Scientist: How does a nanobody grip a site made largely of loops, where greasy side chains lie among backbone groups that need hydrogen-bond partners? The target is an FMN-binding domain-containing protein, possibly a single domain of it.

Target sequence: MKKMLFILTFLINVLSFSALKNGIYSVEKKYDGNWSSFVKLTIKDGKIIGAQYDRRNQNGELFSMSQSSFRDVSLEISRNLVNTQNVNSVTGKDAKALSEFKELSNFLINKANNGEVGEFKM

Starting nanobody: QVQLVESGGGLVQAGGSLRLSCAASGSTSSIARMGWYRQAPGKERELVAAINVYVGLTYYADSVKGRFTISRDNAKNTVYLQMNSLKPEDTAVYYCAALDGKTETVYWGQGTQVTVSS

Computed backbone of the complex, before any changes:
């Protein structure tokens, strides 16, 4: 009984003060025409250890595979997030892509803060 | 092992301001979140504000939103709580807490008294 009470008290404190839950988080949002934008974040031990930003069509084809300028932007923004860990300080050349990336990444970071691992649609 | 040293508490009149500091030392490389709890006499300890060390996401209890600001100096492993527009109901012992993101251990400071007189 004391072990059960201690474990419950510890879990309550951890849940109310917990770090971002470990896991793979993704979100997609309709962009334009046949394309949807998505972000995937991998979170471990309170850190963003991986990030991917891209757009895909209904067949799952990636926009970055056919558009090299967008690929360069998406890689730059994603690497910048992993290096800085701060979504709102991320910079990039494409203001529209950057704004979209920040919106989707903040959505996922909030999900991670609430312990909601999964795939989401906005 | 992580040690947390708090400072900045004291007596202040209602409407005034205080800034609490919490310096973390020891094996701090795995600390993923830092924050402030408070406990008033006869009440349960409550989370007041928290910040994720790496991503910088902040949390505030509803009772302090717009009046309190948590911030962190990464170079000094120090977290601050700027408390503005203080009210008598803010009177409490304020505890710094740090969460090890790897082990999920929570470390606690000794507490610092904040007293707000009307």
């Amino acid at each position: 009984m004391k072990k059960m009470l201690f474990i419950l008290t510890f879990l309550i404190n951890v849940l109310s003060f917990s770090a971002l839950k470990n896991g793979i988080y993704s979100v997609e949002k309709k962009y334009d025409g046949n394309w949807s934008s998505f972000v995937k974040l991998t979170i471990k031990d309170g850190k963003i250890i991986g990030a991917q930003y891209d757009r895909r069509n209904q067949n799952g084809e990636l926009f970055s595979m056919s558009q090299s300028s967008f690929r360069d932007v998406s890689l730059e923004i994603s690497r910048n997030l992993v290096n800085t860990q701060n979504v709102n300080s991320v910079t990039g050349k494409d203001a529209k892509a950057l704004s979209e990336f920040k919106e989707l990444s903040n959505f996922l970071i909030n999900k991670a803060n609430n312990g909601e691992v999964g795939e989401f649609k906005m | 092992q992580v040690q947390l040293v708090e400072s900045g508490g004291g007596l202040v009149q209602a409407g005034g301001s205080l800034r609490l500091s919490c310096a973390a030392s020891g094996s701090t490389s795995s600390i993923a979140r830092m924050g402030w709890y408070r406990q008033a006499p006869g009440k349960e300890r409550e989370l007041v504000a928290a910040i994720n060390v790496y991503v910088g996401l902040t949390y505030y209890a509803d009772s302090v939103k717009g009046r309190f600001t948590i911030s962190r100096d990464n170079a000094k492993n120090t977290v601050y709580l700027q408390m503005n527009s203080l009210k008598p109901e803010d009177t409490a012992v304020y505890y710094c807490a740090a969460l090890d993101g790897k082990t999920e251990t929570v470390y606690w400071g000794q507490g610092t008294q904040v007293t707000v007189s009307s």

Colleague: It has to cover the hydrocarbon without stranding the polar groups. Every structure and outcome here is a model prediction, so experiments might show different effects on binding. Numbering runs sequentially along each chain, without an antibody scheme.

At the start, the binder's Arg33, Tyr37, Leu47, Ala50, Ala97, Leu99 and Val106 surround the target's Phe17. In CDR2, Asn52, Tyr54, Val55 and Leu57 cover a neighbouring patch that includes the target's Leu20, Lys47, Ile48 and Asn113.

Scientist: Substitutions are all in the binder, each variant built on the running best. What does Arg33Ile + Gly35Ile do?

Colleague: It underperforms the start in silico. In CDR1, Arg33 packs against the target's Phe17 and hydrogen-bonds to the Ser18 backbone and Asn113, while Gly35 only grazes Phe17. The variant has no reliable pose. Isoleucine's side chain cannot make those bonds, and added bulk at 35 may crowd the ring.

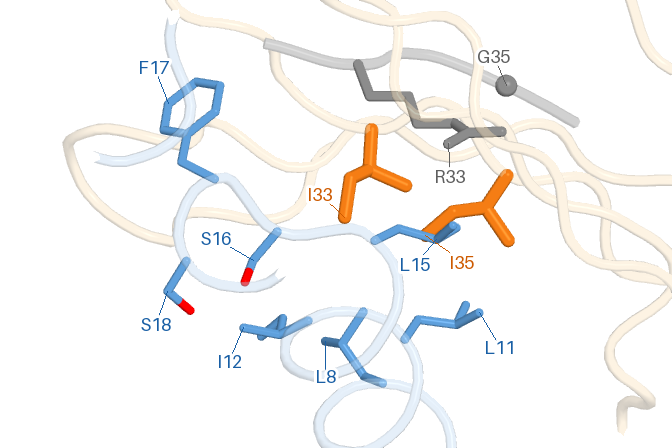
Arg33Ile + Gly35Ile near the target's Phe17 and Ser18, with old side chains gray, new ones orange and target residues blue. Throughout, dashed lines are the polar contacts of just the one model drawn; some don't hold up in repeat predictions, and the text doesn't count them.

Scientist: And Leu99Lys + Gly101Val, in CDR3?

Colleague: That comes out behind in the prediction. Leu99 lies against the target's Phe17, Ser18 and Ala19, and Gly101 brushes Asp45. The new contacts are uncertain, but burying lysine's charge in leucine's place could be costly.

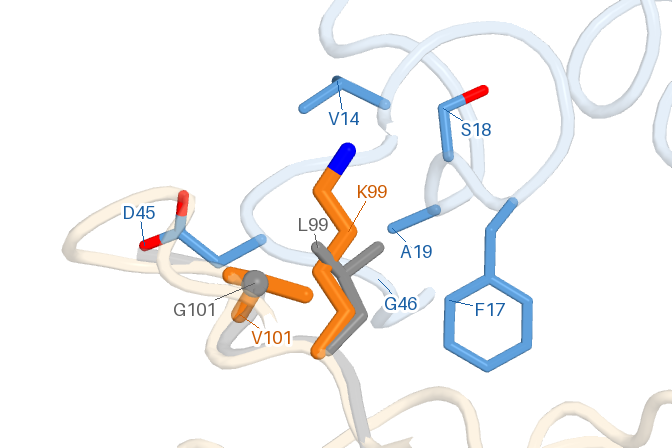
Leu99Lys + Gly101Val, laid onto the earlier pose, near the target's Phe17, Ser18, Ala19 and Asp45.

Scientist: What about Leu99Thr + Lys102Tyr?

Colleague: It is expected to hurt, and the model cannot place it with confidence. Threonine is shorter and more polar than leucine, so it may cover the target's Phe17 less well. Tyrosine also removes a positive charge that lightly touches Asp45.

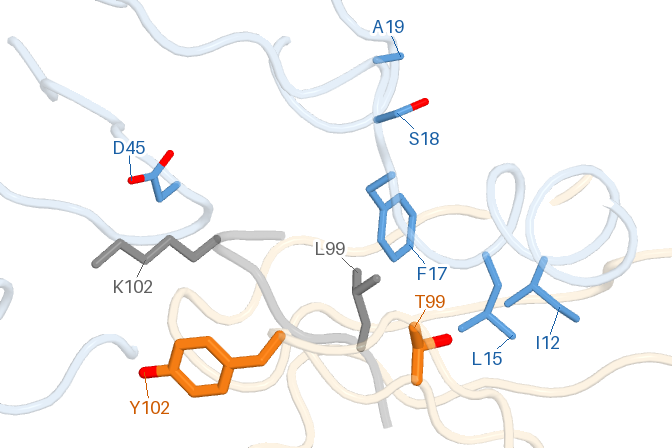
Leu99Thr + Lys102Tyr near the target's Phe17, Ala19 and Asp45.

Scientist: How does Ala98Pro + Glu104Phe fare?

Colleague: The start stays ahead of it in the prediction. Ala98 hardly reaches the target's Phe17 and Glu104 has no steady partner, so the old contacts don't explain this, and the new pose is unresolved. Proline might distort the base of CDR3.

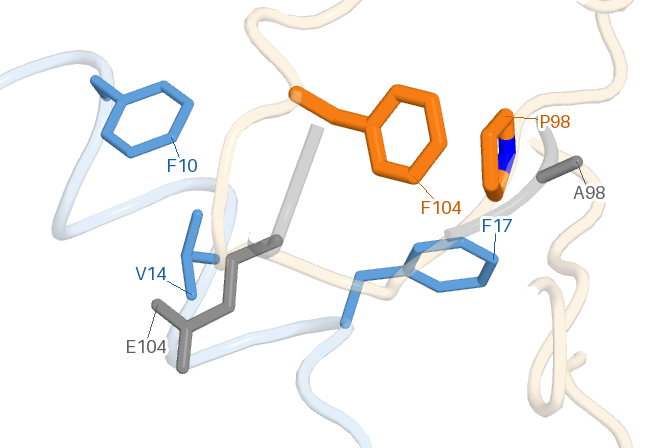
Ala98Pro + Glu104Phe, laid onto the earlier pose, with the target's Phe10, Val14 and Phe17.

Scientist: And Val55His + Val106Phe?

Colleague: This variant underperforms in silico. Val55 rests on the target's Leu20 and Ile48, and Val106 on Phe17. Both become larger rings, one of them polar, which may overfill these spaces, though no dependable pose shows it.

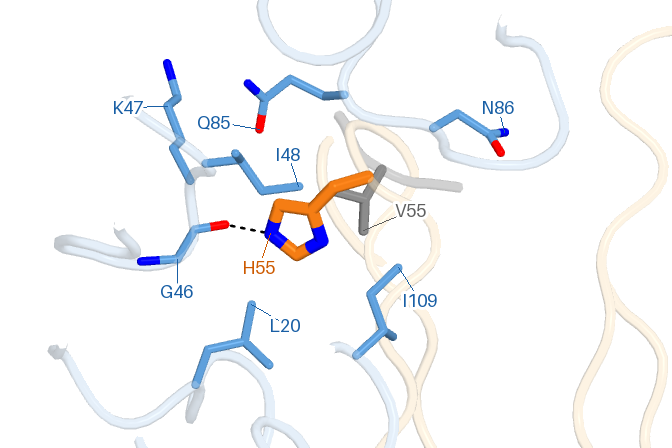
Val55His near the target's Leu20, Ile48 and Ile109.

Scientist: What happens with Leu99Met + Gly101Ala?

Colleague: It outperforms the start in silico and becomes the running best. Met99 keeps leucine's contacts with the target's Phe17, Ser18 and Ala19, while Ala101 packs against Asp45, which glycine only skims. The added methyl may fill a gap or steady the loop, and flexible methionine may fit more comfortably, but this pair can't separate those effects.

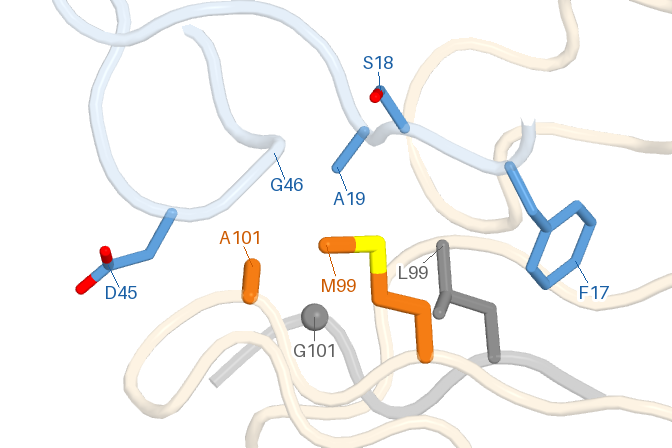
Leu99Met + Gly101Ala beside the target's Phe17, Ser18, Ala19 and Asp45.

Scientist: On that background, what about Asn52Gln + Ala97Thr?

Colleague: It comes out far ahead in the prediction, so both substitutions carry forward. In the running best, Asn52 touches the target's Leu20 and hydrogen-bonds to Asn113. Gln52 keeps both, adds packing on Ala19, and hydrogen-bonds to the backbone of Ser18 and Leu20. One more methylene plausibly brings the amide within reach of that loop.

Thr97 contacts Phe17 as alanine does and may share the credit. Elsewhere, the binder's Arg33 gains packing on Ser18, and Val106 leaves Phe17.

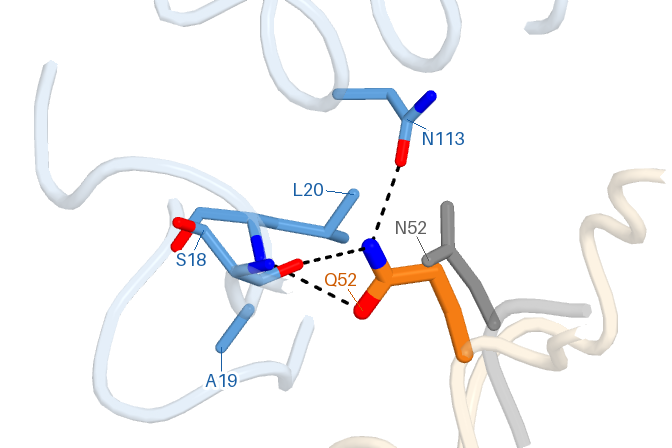
Asn52Gln with the target's Ser18, Ala19, Leu20 and Asn113.

Scientist: What does Tyr54Lys + Ala101Asn do?

Colleague: It is expected to hurt badly. Tyr54 lies against the target's Lys47 and Gln85, so lysine would trade a broad ring for a positive charge beside another. Asparagine adds polar bulk near Asp45. Either could explain why no convincing complex emerges.

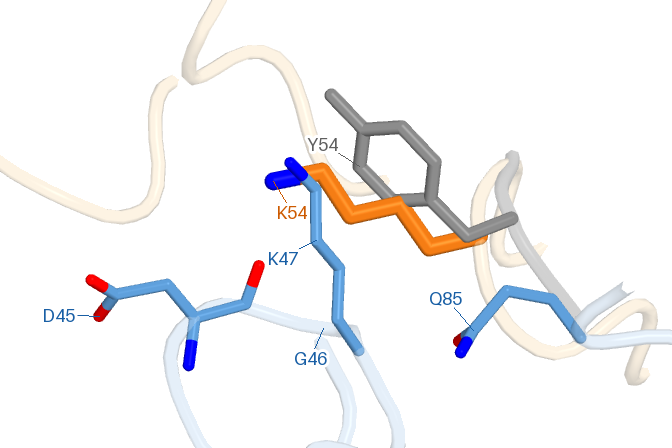
Tyr54Lys, laid onto the earlier pose, near the target's Lys47 and Gln85.

Scientist: And Leu57Phe + Ala101Leu?

Colleague: It falls far behind in the prediction, with its placement uncertain. Leu57 packs against Ile109 and Asn113 on a target helix, and Ala101 against Asp45. Both replacements stay hydrophobic but grow, suggesting that at least one site has little spare room.

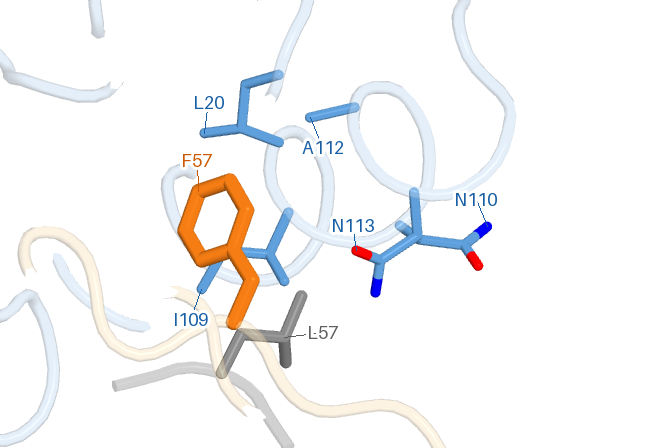
Leu57Phe beside the target's Ile109, Asn110 and Asn113.

Scientist: How about Gln52Leu + Ala101Arg?

Colleague: That underperforms by a wide margin in silico. Leucine lacks the amide with which Gln52 bonds to the target's Ser18, Leu20 and Asn113, and could leave those groups buried without partners. Arginine might in principle pair with Asp45, but there is no trustworthy pose to support that.

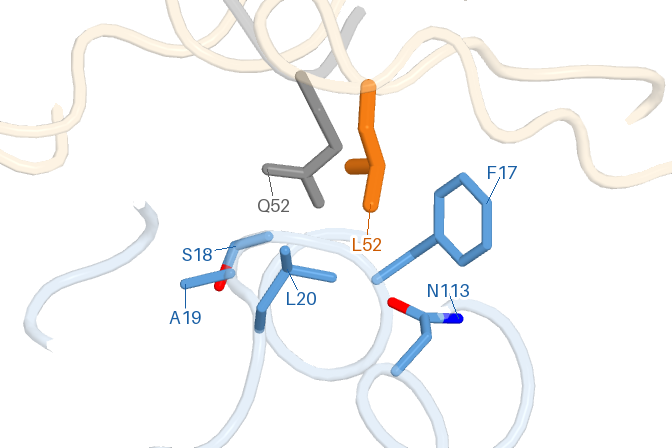
Gln52Leu near the target's Ser18, Leu20 and Asn113.

Scientist: What of Tyr54Phe + Ala101Gly?

Colleague: It comes out behind the running best in the prediction. Without the hydroxyl, the ring at 54 keeps the target's Lys47 but exchanges Gln85 for Gly46. Gly101 retreats to a glancing contact with Asp45, consistent with a useful role for alanine's methyl, though either change could be responsible. The binder's Arg33 regains a hydrogen bond to Asn113, which doesn't compensate.

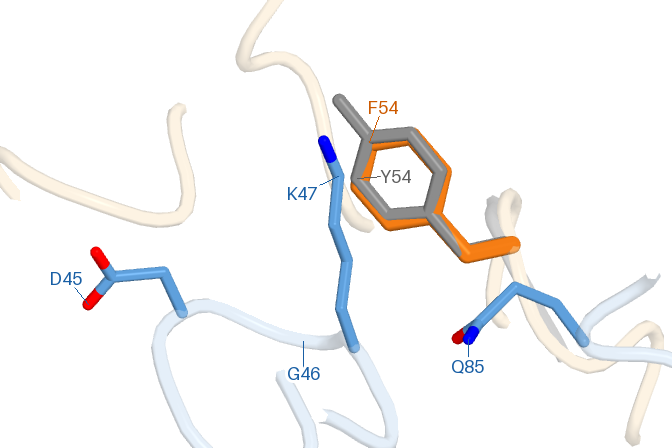
Tyr54Phe beside the target's Gly46, Lys47 and Gln85.

Scientist: And Met34Tyr + Leu57Asp?

Colleague: This pair is expected to hurt a great deal, and its binding mode is unresolved. Aspartate would put a charge where Leu57 covers the target's Ile109. Met34 scarcely touches Phe17, but that position usually points into a nanobody's core, where tyrosine might disturb the fold.

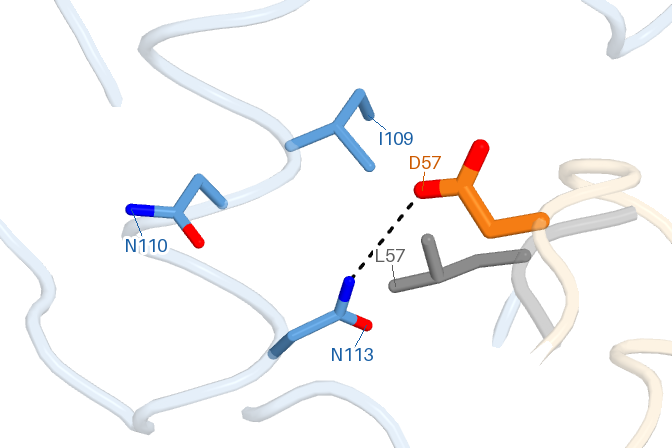
Leu57Asp near the target's Ile109, Asn110 and Asn113.

Scientist: What happens with Tyr54Trp + Val55Tyr?

Colleague: It heavily underperforms in silico. Tyr54 already meets the target's Lys47 and Gln85, and Val55 meets Leu20 and Ile48. Enlarging both neighbours may stop CDR2 from seating, although the model gives no firm arrangement to inspect.

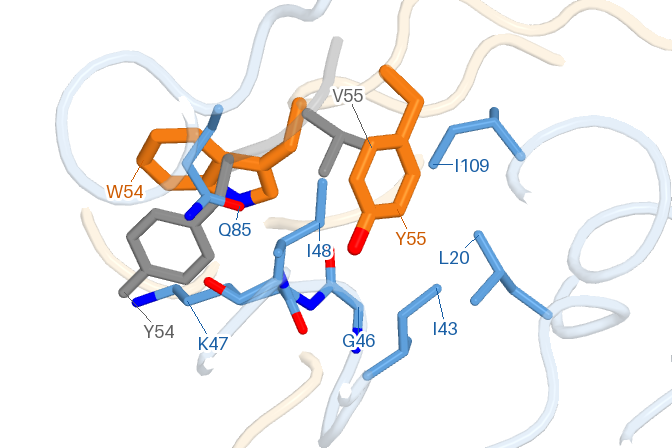
Tyr54Trp + Val55Tyr near the target's Leu20, Lys47, Ile48 and Gln85.

Scientist: How does Arg33Lys + Met99Ile fare?

Colleague: It comes out ahead in the prediction and takes over as the running best. Lys33 keeps arginine's packing on the target's Phe17 and its hydrogen bond to the Ser18 backbone, but no longer packs on Ser18. Ile99 holds Phe17 and Ser18 while giving up Ala19, and the binder's Ala50 loses Phe17.

Those losses don't explain the gain. What does persist is the chemistry: a long hydrogen-bond donor at 33 and a hydrophobic side chain at 99.

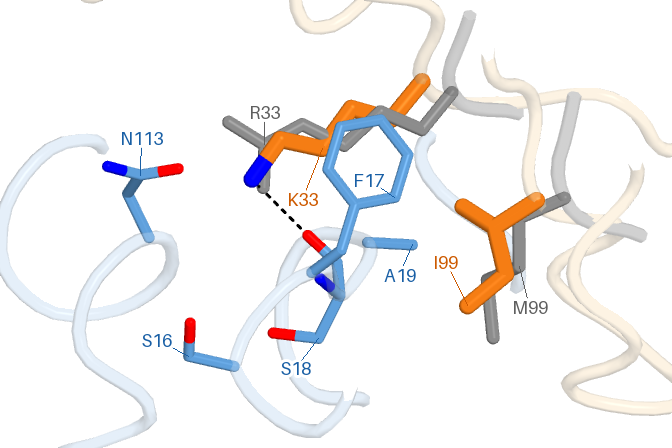
Arg33Lys + Met99Ile around the target's Phe17, Ser18 and Ala19.

Scientist: And Val55Ala + Thr97Ser?

Colleague: It lands far behind in the prediction. Val55 packs against the target's Leu20 and Ile48, whereas alanine only grazes Leu20 and nearby residues such as Gln85 and Ile109. Ser97 still contacts Phe17, and the binder's Tyr54 loses Gly46. An underfilled hydrophobic patch at 55 is a likely cause, though threonine's missing methyl may matter too.

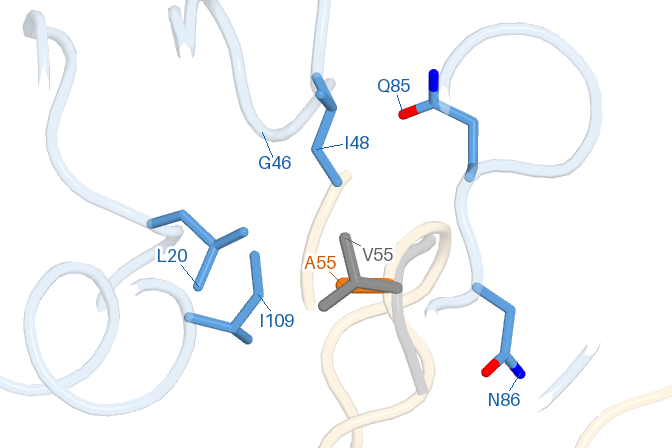
Val55Ala among the target's Leu20, Ile48, Gln85 and Ile109.

Scientist: What about Leu57Asn + Ala101Ser?

Colleague: That is expected to hurt severely, and no credible pose appears. Asparagine is near leucine's size but polar, so it may suit the target's Ile109 poorly even without aspartate's charge. Serine adds a hydroxyl where Ala101 meets Asp45, and its share is unknown.

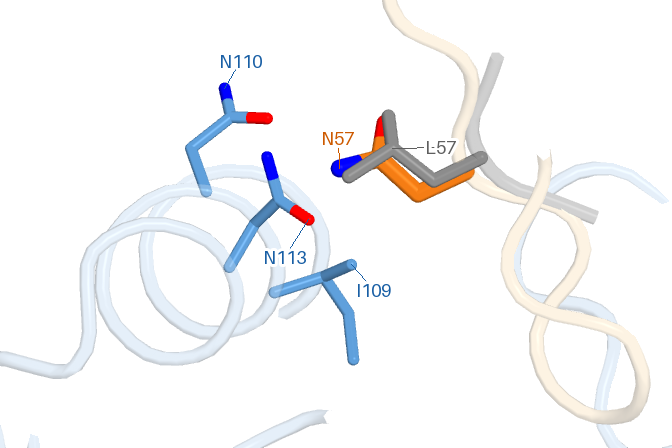
Leu57Asn beside the target's Ile109, Asn110 and Asn113.

Scientist: And Val55Lys + Lys102His?

Colleague: It greatly underperforms the running best in silico, leaving its contacts uncertain. Lysine at 55 would bring a charge to the target's Leu20 and Ile48. Lys102 by now packs against Asp45, and histidine, shorter and mostly neutral, could weaken the expected attraction there.

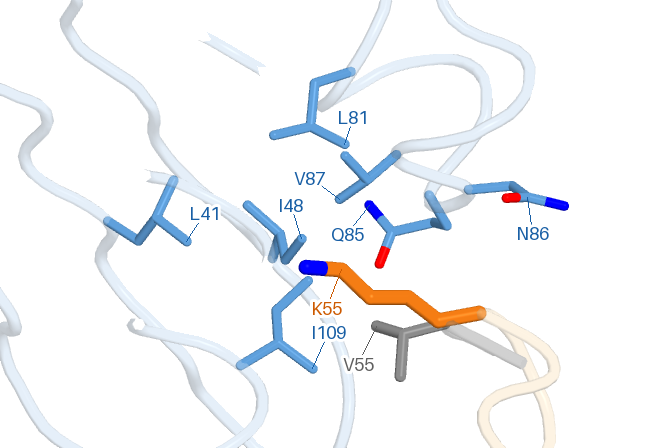
Val55Lys, laid onto the earlier pose, near the target's Ile48, Gln85 and Ile109.

Scientist: Which design is best overall?

Colleague: The one carrying Arg33Lys + Asn52Gln + Ala97Thr + Leu99Ile + Gly101Ala. It comes out far ahead of the start in the prediction, with a confidently modelled interface.

Final nanobody: QVQLVESGGGLVQAGGSLRLSCAASGSTSSIAKMGWYRQAPGKERELVAAIQVYVGLTYYADSVKGRFTISRDNAKNTVYLQMNSLKPEDTAVYYCTAIDAKTETVYWGQGTQVTVSS

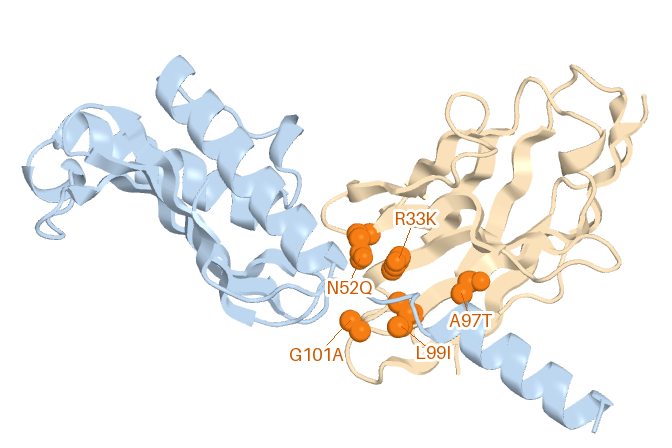
The final complex, with the target pale blue, the binder pale orange and side chains that differ from the start as orange spheres.

Scientist: So what does this target want from a binder?

Colleague: The predictions favor enclosing its Phe17 while supplying hydrogen bonds to the adjoining backbone. The binder's Lys33, Tyr37, Leu47, Thr97 and Ile99 surround the ring, with leucine, methionine and isoleucine all accommodated at 99. Lysine or arginine at 33 bonds to the Ser18 backbone, and glutamine at 52 bridges that backbone and Asn113.

Nearby, they favor medium-sized aliphatic side chains, Val55 against the target's Leu20 and Ile48 and Leu57 against Ile109. At the edges, Tyr54 covers Gly46 and Lys47, while small Ala101 and positive Lys102 meet Asp45. The framework contributes too: Tyr37 and Arg45 hydrogen-bond with the target's Asn13, Arg45 packs on Phe10, and Trp108 on Val14.

Since substitutions come in pairs, individual preferences remain inferences. With that caveat, the predictions favor avoiding polar or charged groups at binder positions 55, 57 and 99, bigger rings at 54, 55 and 57, shrinking 55, replacing Ala101, and removing the hydrogen-bonding side chains at 33 and 52.